# Tuning an antibody against citrate lyase acyl carrier protein

The target was a bacterial citrate lyase acyl carrier protein: MEIYNKGIAGTLESSDAMITVEPNESGIELYVDSVVMNVYGRQIKELILKTLATLEVAKAKVTVIDKGALECTLKARLECAVYRSCDASRKNIPWENI

The starting binder was an antibody Fv: VH: QVQLVQSGAEVKKPGSSVKVSCKASGGSFSSLDISWVRQAPGQGLEYLGYIEVFNGDTNYNEKFKGRVTITADKSTSTAYMELSSLRSEDTAVYYCAREVFTVSPGGGFEYVWGQGTMVTVSS VL: DVVMTQSPLSLPVTLGQPASISCRSSQSLLSLYGFTYLNWFQQRPGQSPRRLIYKASNRDSGVPDRFSGSGSGTDFTLKISRVEAEDVGVYYCMQDLNYLLTFGQGTKLEIK

This is the structural model for those sequences.
């Protein structure tokens, strides 16, 4: 899947996560801030990277702000943010106006 | 893709401090996690602590909490480990290591190690 | 803290013979996401540690296939099918389930 613009999903509420997906020039850049970083930080990073690979996302900047979300919530928010970032109808290049 | 280059060997007196640098090259420094590990002569590996460069969050081994400080300077792509109130038992090779995600089956994080920095604490 | 215990601590092996090293953790290394956070490192004399095995059983890049890892939960094994002279060194298991890394005591492999 190709990332065309910024996609955001989730909230900063307890037991949720806010995930932002943006275009990147090369590869995956992953940034994670989590209330459970010390215990689950590597697992969260690995889940994010594995989910991106399953969605065939080769290039993205992903920012995760986790407030204690479950695995299923993290995965669902990431998938939603990816799909929102792939919607070419929301890209900020208005060449269609020509 | 990533290289870690550490500062040179140091000789310190008991009660002083040492600050070891670890310069990263290749990739995005802000996306790195940097761990610090030491090895006393003839001994095993011992974990000191960790920094997530993105947000500056640290975690320290309780054995060293209060004596160890780990920092990162994004402008120079360099992480630092400072150990204070040095004792003779702090004589060791100090390593920095970064975690790099692998795309291999099963996932996981690779550890890329610096060359090590010998710190000798003697009167 | 997760305590990692290796056995044996000293392992003299005849060249060309198999070798086996055990590691036990004080708690399960299986994550809620189904990953097992157990690594094996090799440290040759005078060198930095090199990872051999990650996630209990996956060989790292460039590691010869004579090295294999197995186990789950709290009990893990590193095997070398045919020991070569270059395999001399100290072997460590390490857990990275969380950000407080802990290592086994090390197993010194020697050719007898």
């Amino acid at each position: 899947m190709e990332i065309y613009n910024k996609g955001i999903a989730g909230t900063l509420e307890s037991s949720d996560a806010m995930i932002t997906v943006e275009p990147n020039e090369s590869g995956i850049e992953l940034y994670v801030d989590s209330v459970v970083m010390n215990v689950y930080g590597r697992q969260i990073k690995e889940l994010i990277l594995k989910t991106l690979a399953t969605l065939e996302v080769a290039k993205a900047k992903v920012t995760v702000i986790d407030k204690g979300a479950l695995e299923c919530t993290l995965k669902a928010r990431l998938e939603c943010a990816v799909y929102r970032s792939c919607d070419a109808s929301r890209k900020n290049i208005p060449w269609e106006n020509i | 893709q990533v290289q870690l280059v550490q500062s040179g060997a140091e000789v310190k007196k008991p009660g002083s401090s040492v600050k070891v640098s670890c310069k990263a090259s290749g990739g995005s420094f802000s996306s790195l996690d940097i761990s610090w590990v030491r090895q006393a002569p003839g001994q095993g590996l011992e974990y000191l602590g960790y920094i997530e460069v993105f947000n500056g969050d640290t975690n320290y081994n309780e054995k060293f909490k209060g004596r160890v400080t780990i920092t990162a300077d994004k402008s120079t792509s360099t992480a630092y480990m400072e150990l204070s109130s040095l004792r003779s038992e702090d004589t060791a090779v100090y390593y920095c290591a970064r975690e790099v995600f692998t795309v291999s089956p099963g996932g996981g994080f690779e550890y890329v190690w610096g060359q090590g920095t010998m710190v000798t604490v003697s009167s | 803290d997760v305590v990692m215990t290796q056995s044996p601590l000293s392992l003299p092996v005849t060249l060309g013979q198999p070798a086996s090293i055990s590691c036990r953790s004080s708690q399960s290394l299986l994550s809620l996401y189904g990953f097992t956070y157990l690594n094996w490192f090799q440290q040759r004399p005078g060198q930095s540690p090199r990872r051999l095995i990650y996630k209990a059983s996956n060989r790292d890049s460039g590691v010869p296939d004579r090295f294999s890892g197995s186990g789950s939960g709290t009990d893990f094994t590193l095997k070398i099918s045919r020991v070569e002279a270059e395999d001399v060194g100290v072997y460590y298991c390490m857990q990275d389930l969380n950000y407080l890394l802990t290592f086994g005591q090390g197993t010194k492999l020697e050719i007898k």

Residues are numbered sequentially along each chain, not by an antibody scheme. Every structure and binding effect here was computed rather than measured.

The site spanned a helical stretch of the target and the strands beside it. At its center, target R42, K45 and E46 formed salt bridges with heavy-chain E99, heavy-chain D33 and E52, and light-chain K55, respectively. Heavy-chain loops reached toward target Y31 on the strand side, and light-chain CDR-L1 covered target Q43 and L47.

## Step 1: heavy-chain D57Y/F101Y

In predicted binding, D57Y/F101Y left the antibody on par with the starting design, which remained the current lead. Heavy-chain Y57 removed a negative charge near target D33, met M37 and hydrogen-bonded to N38. Heavy-chain Y101 kept target L49 and traded E46 for K45. These plausible contacts brought no net gain.

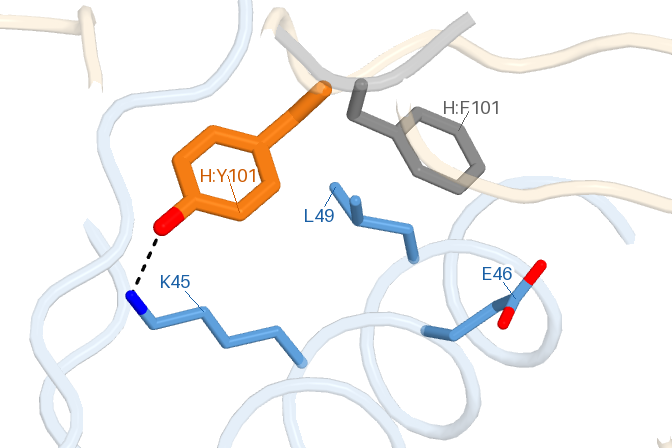
Heavy-chain F101Y, with the old side chain gray, the new one orange, and target K45, E46 and L49 blue. Here and below, any dashes link polar atoms that lie close in one sampled model; the text goes by what most predictions agree on, which may be fewer bonds.

## Step 2: heavy-chain D57Y and light-chain Y33F

Following D57Y and Y33F, the target was predicted to be bound far worse than by the current lead. Light-chain Y33 had rested against target Q43, L47 and E71. The variant could not be placed reliably, so contacts could not explain the drop.

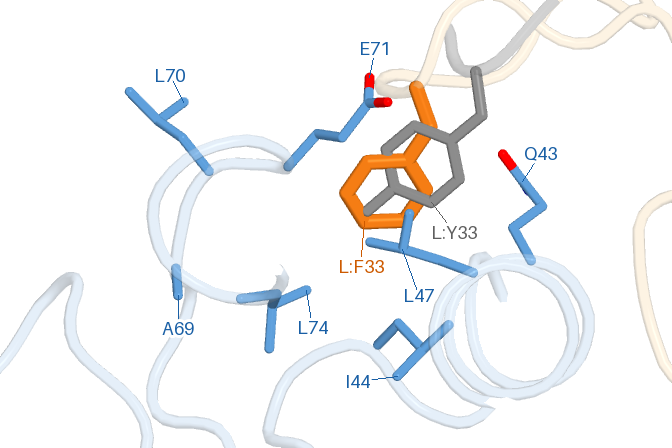
Light-chain Y33F with target Q43, L47 and E71.

## Step 3: heavy-chain F54I and light-chain S31L/Y99E

The computed verdict on F54I with S31L/Y99E was a severely impaired binder. Heavy-chain F54 had covered target Y31 and V32, light-chain S31 had met target Q43, and light-chain Y99 had lain along target M37, N38, G41 and R42. Losing both rings may have been costly, but no dependable complex emerged to show it.

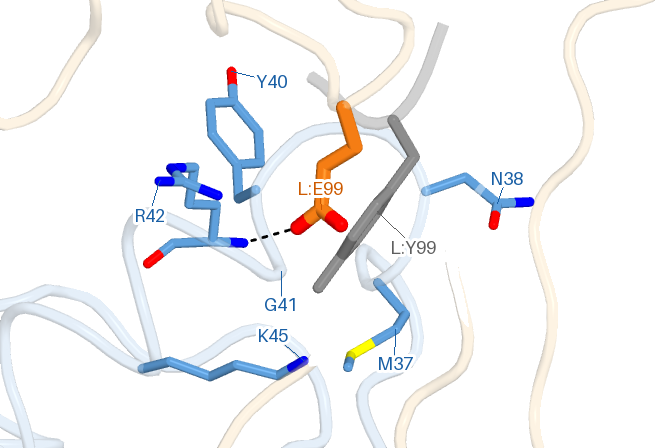
Light-chain Y99E with target M37, N38, G41 and R42.

## Step 4: heavy-chain F109Y and light-chain Y33F

For binding the target, F109Y with Y33F made a design predicted to be inferior to the current lead. One hydroxyl was added to heavy-chain F109, which had contacted target R42 and K45, and another was removed from light-chain Y33. The resulting binding mode was too uncertain to reveal which mattered.

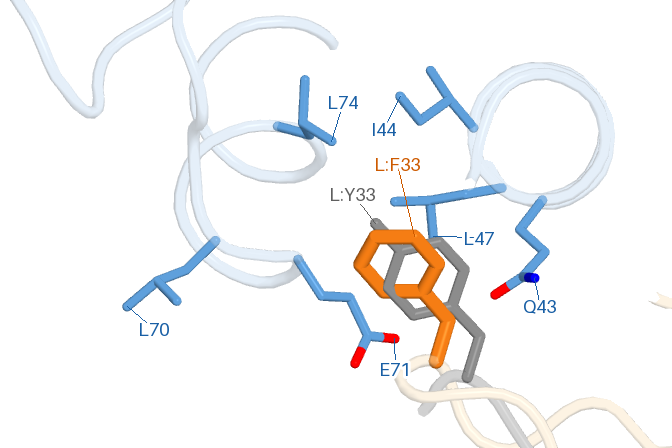
Light-chain Y33F with target Q43, I44, L47 and L74.

## Step 5: heavy-chain F101Y and light-chain L32S/L101W

After F101Y and L32S/L101W, the target was expected to be bound better, and this variant became the current lead. Heavy-chain F101 had contacted target E46 and L49. The tyrosine spanned strand and helix, touching I28, L30 and L49 and hydrogen-bonding to K45. A ring with a polar tip plausibly suited this greasy patch edged by a lysine.

Light-chain S32 gave up most of the leucine's contact with target Y40, while light-chain W101, like its predecessor, only grazed target R42. F101Y had also been in the neutral step 1, so the credit belonged to the combination.

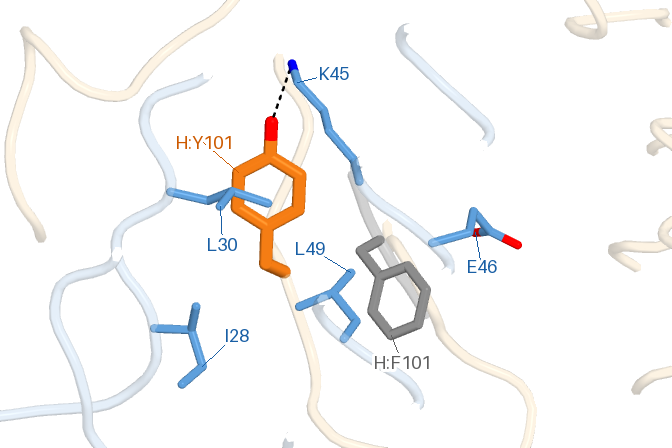
Heavy-chain F101Y with target I28, L30, K45 and L49.

## Step 6: heavy-chain L32S and light-chain Y33F

The L32S and Y33F variant was modelled as an improved binder, and both substitutions were carried forward. Light-chain F33 kept the tyrosine's contacts with target Q43, L47 and E71, and added Y40, I44 and L74 plus a backbone hydrogen bond with Q43. Shedding the hydroxyl may have suited this largely hydrophobic pocket.

Heavy-chain position 32 made no lasting contact before or after, but neighboring S31 gained a hydrogen bond to the backbone of target L30. Since Y33F had been in losing variants in steps 2 and 4, its companions or the altered background probably mattered.

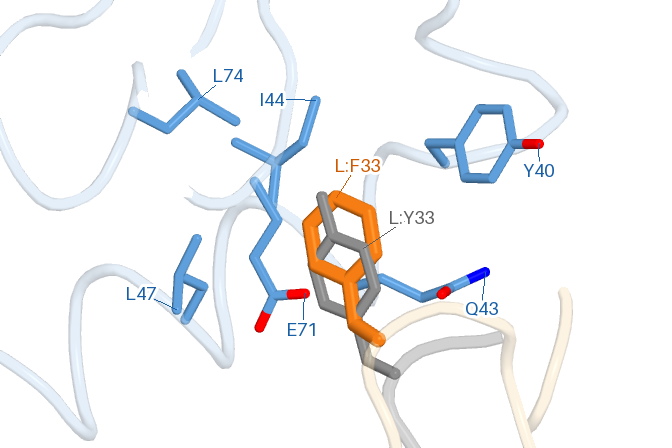
Light-chain Y33F with target Y40, Q43, I44, L47, E71 and L74.

## Step 7: heavy-chain S31I/T102V

In computed binding, S31I/T102V made the antibody far inferior to the current lead. Heavy-chain I31 still touched target E29 but lost Y31 and the hydrogen bond to the L30 backbone, which an isoleucine side chain cannot make. Heavy-chain position 102 only brushed target L49 either way, so the missing serine hydroxyl was the likelier cause.

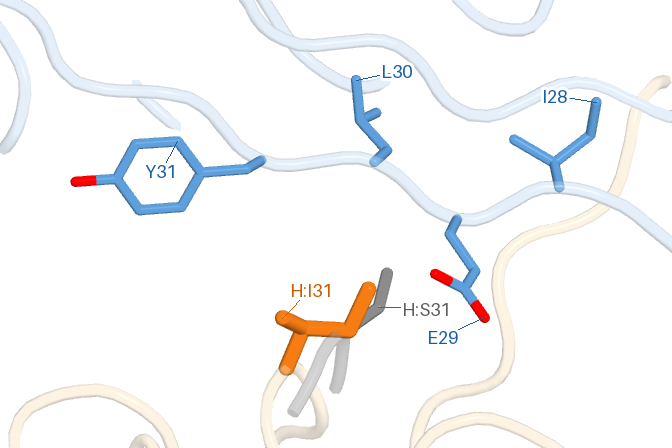
Heavy-chain S31I with target E29, L30 and Y31.

## Step 8: heavy-chain V103P/F109G

With V103P/F109G, the target was predicted to be bound better, and the pair joined the current lead. Heavy-chain P103 covered target I28, L52 and A53 just as valine had, while adjacent heavy-chain S104 gained a backbone-to-backbone hydrogen bond with target L49.

Heavy-chain G109 surrendered the ring's contacts with target R42, K45 and E46, and heavy-chain E99 lost its salt bridge to target R42. Proline may have steadied the loop while glycine gave it room to settle, though neither was tested alone.

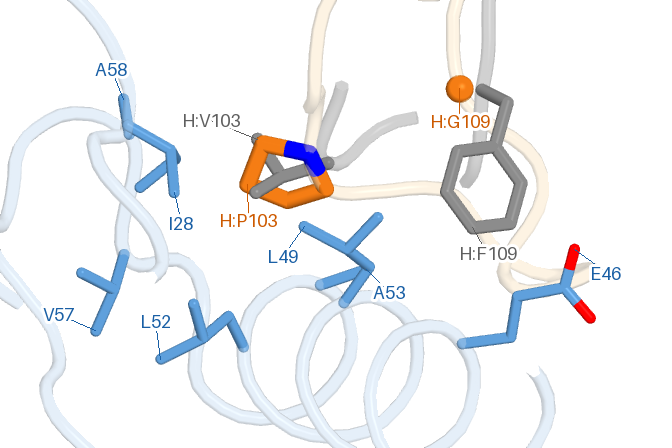
Heavy-chain V103P/F109G with target I28, E46, L49, L52 and A53.

## Step 9: heavy-chain S31R/S104P

The prediction for S31R/S104P was a greatly impaired binder. Both serines had hydrogen-bonded to the target backbone, at L30 and L49 respectively. Arginine is much bulkier and proline lacks a backbone NH, so either bond could have suffered, but there was no trustworthy structure to check.

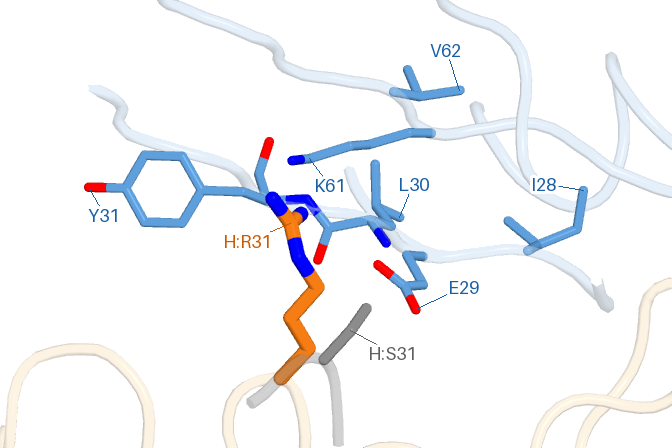
Heavy-chain S31R with target E29, L30 and Y31.

## Step 10: heavy-chain E52Q/Y101L and light-chain D96Y/Y99S

In expected binding, E52Q/Y101L with D96Y/Y99S put the design below the current lead. Heavy-chain Q52 exchanged a salt bridge with target K45 for contact with M37 and a hydrogen bond to the V32 backbone. Heavy-chain L101 kept target L49 but no longer reached L30 or K45.

Light-chain Y96 stayed against target R42 without the aspartate's salt bridge, and light-chain S99 shifted from target R42 to N38. The new hydrogen bonds apparently did not repay the combined losses.

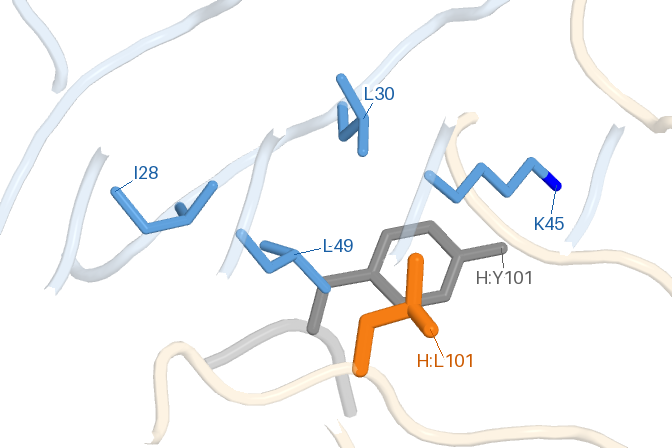
Heavy-chain Y101L with target L30, K45 and L49.

## Step 11: heavy-chain E52H/D57Y/G108S and light-chain L100P

Following E52H/D57Y/G108S and L100P, the target was computed to be bound better, and all four entered the current lead. Heavy-chain H52 gave up the salt bridge with target K45, touched M37 and hydrogen-bonded to the V32 backbone. Glutamine had done the same in step 10, but here heavy-chain E99 picked up target K45, perhaps making the trade affordable.

Heavy-chain Y57 lay against target M37 and N38, where aspartate had made no stable contact, and heavy-chain N55 gained a hydrogen bond to target D33. Heavy-chain S108 only skimmed the target and light-chain P100 made no persistent contact, so any contribution from them was probably indirect.

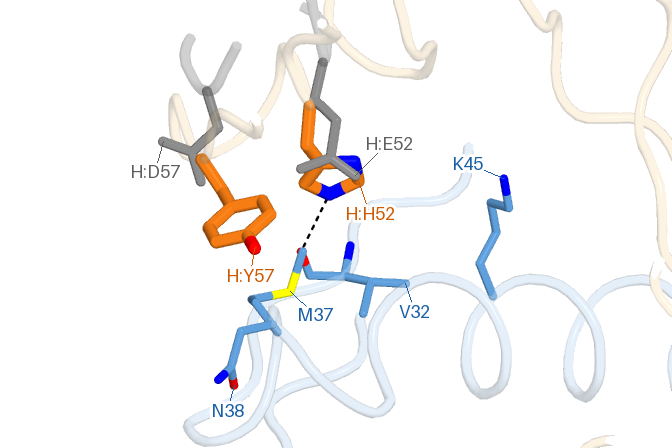
Heavy-chain E52H/D57Y with target V32, M37, N38 and K45.

## Step 12: heavy-chain Y101W and light-chain S32I/Y37H/Y99H

The modelled verdict on Y101W with S32I/Y37H/Y99H was an impaired binder. Heavy-chain W101 added target I28 to the tyrosine's contacts, and light-chain I32 settled against target Y40. Light-chain H37 kept a hydrogen bond to target E46 but covered it less, while light-chain H99 stayed marginal. Elsewhere, heavy-chain E99 switched from target K45 to R42, and light-chain S31 lost its hydrogen bond to target Q43. These mixed changes gave no clear explanation.

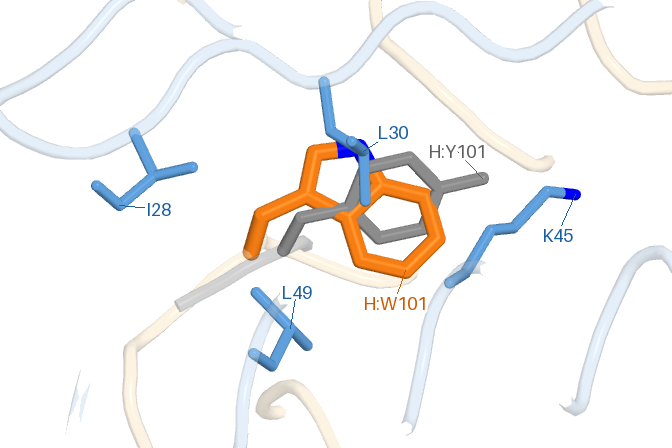
Heavy-chain Y101W with target I28, L30, K45 and L49.

## Step 13: heavy-chain S31K/F54Y and light-chain S31T/F33S

In predicted affinity, S31K/F54Y with S31T/F33S left the antibody far behind the current lead. No reliable arrangement on the target was found. Light-chain S33 was presumably too small and polar for the pocket lined by target I44, L47 and L74, and heavy-chain K31 lacked the hydroxyl that had engaged target L30.

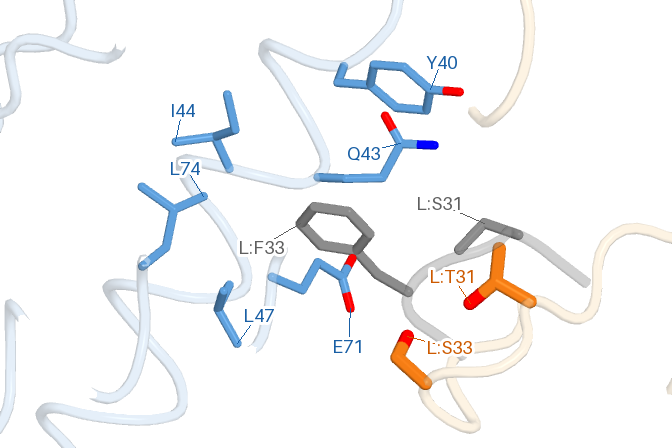
Light-chain S31T/F33S with target Y40, Q43, I44, L47 and L74.

## Step 14: heavy-chain F54I and light-chain F33Y

After F54I and F33Y, the target was expected to be bound much worse than by the current lead. Heavy-chain I54 held target Y31 but lost V32 and D33, and heavy-chain S28 let go of target E29 and Y31. Light-chain Y33 filled the same pocket as phenylalanine, minus the backbone hydrogen bond with target Q43. Either side of the interface could have been responsible.

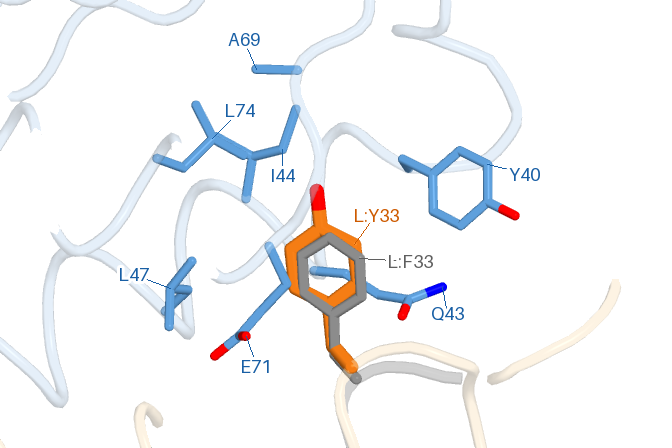
Light-chain F33Y with target Y40, Q43, I44, L47 and L74.

## Step 15: heavy-chain H52D/G106D and light-chain A56V/Y99G

The H52D/G106D and A56V/Y99G variant was computed to be a poorer binder. Heavy-chain D52 kept target M37 and formed a salt bridge with K45, but lost the V32 backbone bond. Heavy-chain E99 lost its own bridge to that lysine, so the charge pairing seemed merely to move. Heavy-chain D106 and light-chain V56 and G99 made no sustained contact.

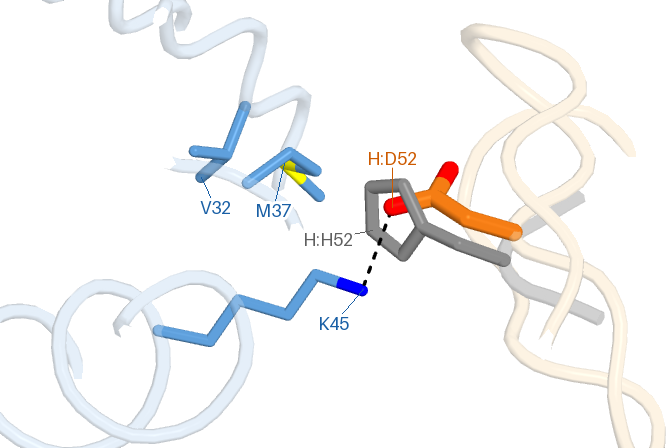
Heavy-chain H52D with target V32, M37 and K45.

## Step 16: heavy-chain N55I and light-chain S32A

In modelled binding, N55I with S32A made the design inferior to the current lead. Heavy-chain I55 touched target D33 and M37 but could not keep the asparagine's hydrogen bond to D33, probably a poor exchange beside a carboxylate. Light-chain A32 remained peripheral, and the salt bridge from heavy-chain E99 to target K45 disappeared.

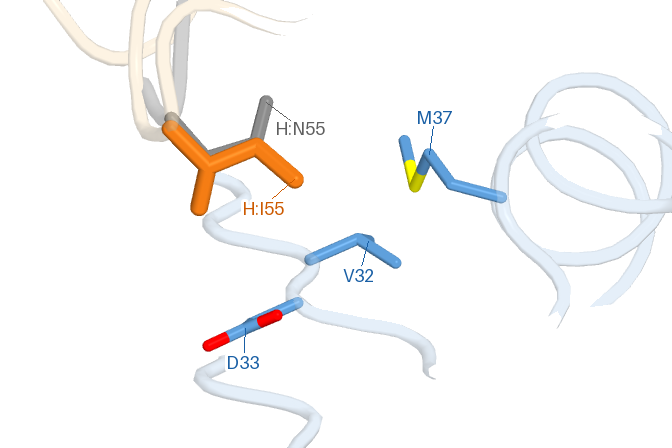
Heavy-chain N55I with target V32, D33 and M37.

## The final design

The best design came from step 11: VH: QVQLVQSGAEVKKPGSSVKVSCKASGGSFSSSDISWVRQAPGQGLEYLGYIHVFNGYTNYNEKFKGRVTITADKSTSTAYMELSSLRSEDTAVYYCAREVYTPSPGGSGEYVWGQGTMVTVSS VL: DVVMTQSPLSLPVTLGQPASISCRSSQSLLSSFGFTYLNWFQQRPGQSPRRLIYKASNRDSGVPDRFSGSGSGTDFTLKISRVEAEDVGVYYCMQDLNYPWTFGQGTKLEIK

It carried heavy-chain L32S/E52H/D57Y/F101Y/V103P/G108S/F109G and light-chain L32S/Y33F/L100P/L101W. It was predicted to bind far better than the start, with a confidently modelled interface.

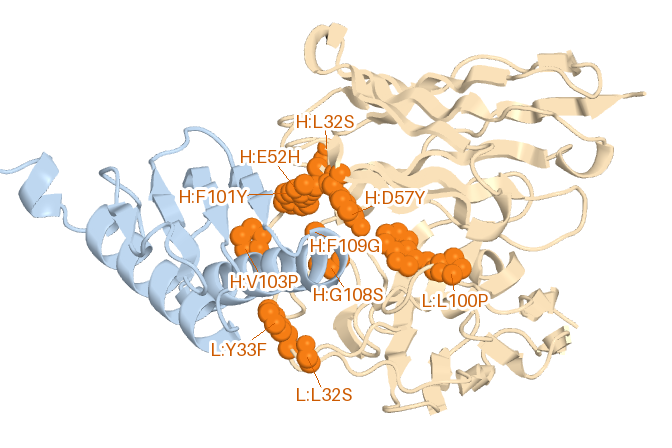
The final complex, with the target pale blue, the binder pale orange and side chains that differ from the start as orange spheres.

## What this target wants

The predictions favored rings on the hydrophobic patches: light-chain F33 among target Y40, I44, L47 and L74, heavy-chain Y101 and P103 over target I28, L30, L49 and L52, and heavy-chain F54 and Y57 against target Y31 and M37.

Along the strand, they favored hydrogen-bonding side chains, with heavy-chain S31 and H52 engaging the target backbone and heavy-chain N55 meeting target D33. The charged center kept opposite charges close: light-chain D96 for target R42, heavy-chain D33 and E99 for target K45, and light-chain K55 for target E46.

They most strongly disfavored variants that enlarged heavy-chain S31 or replaced heavy-chain F54. Variants with leucine or tryptophan at heavy-chain 101 also lost ground, as did all those replacing light-chain Y99, despite its faint final contact. Because substitutions always came in groups, these preferences are inferences from combinations, and the same substitution could appear in both a winner and a loser.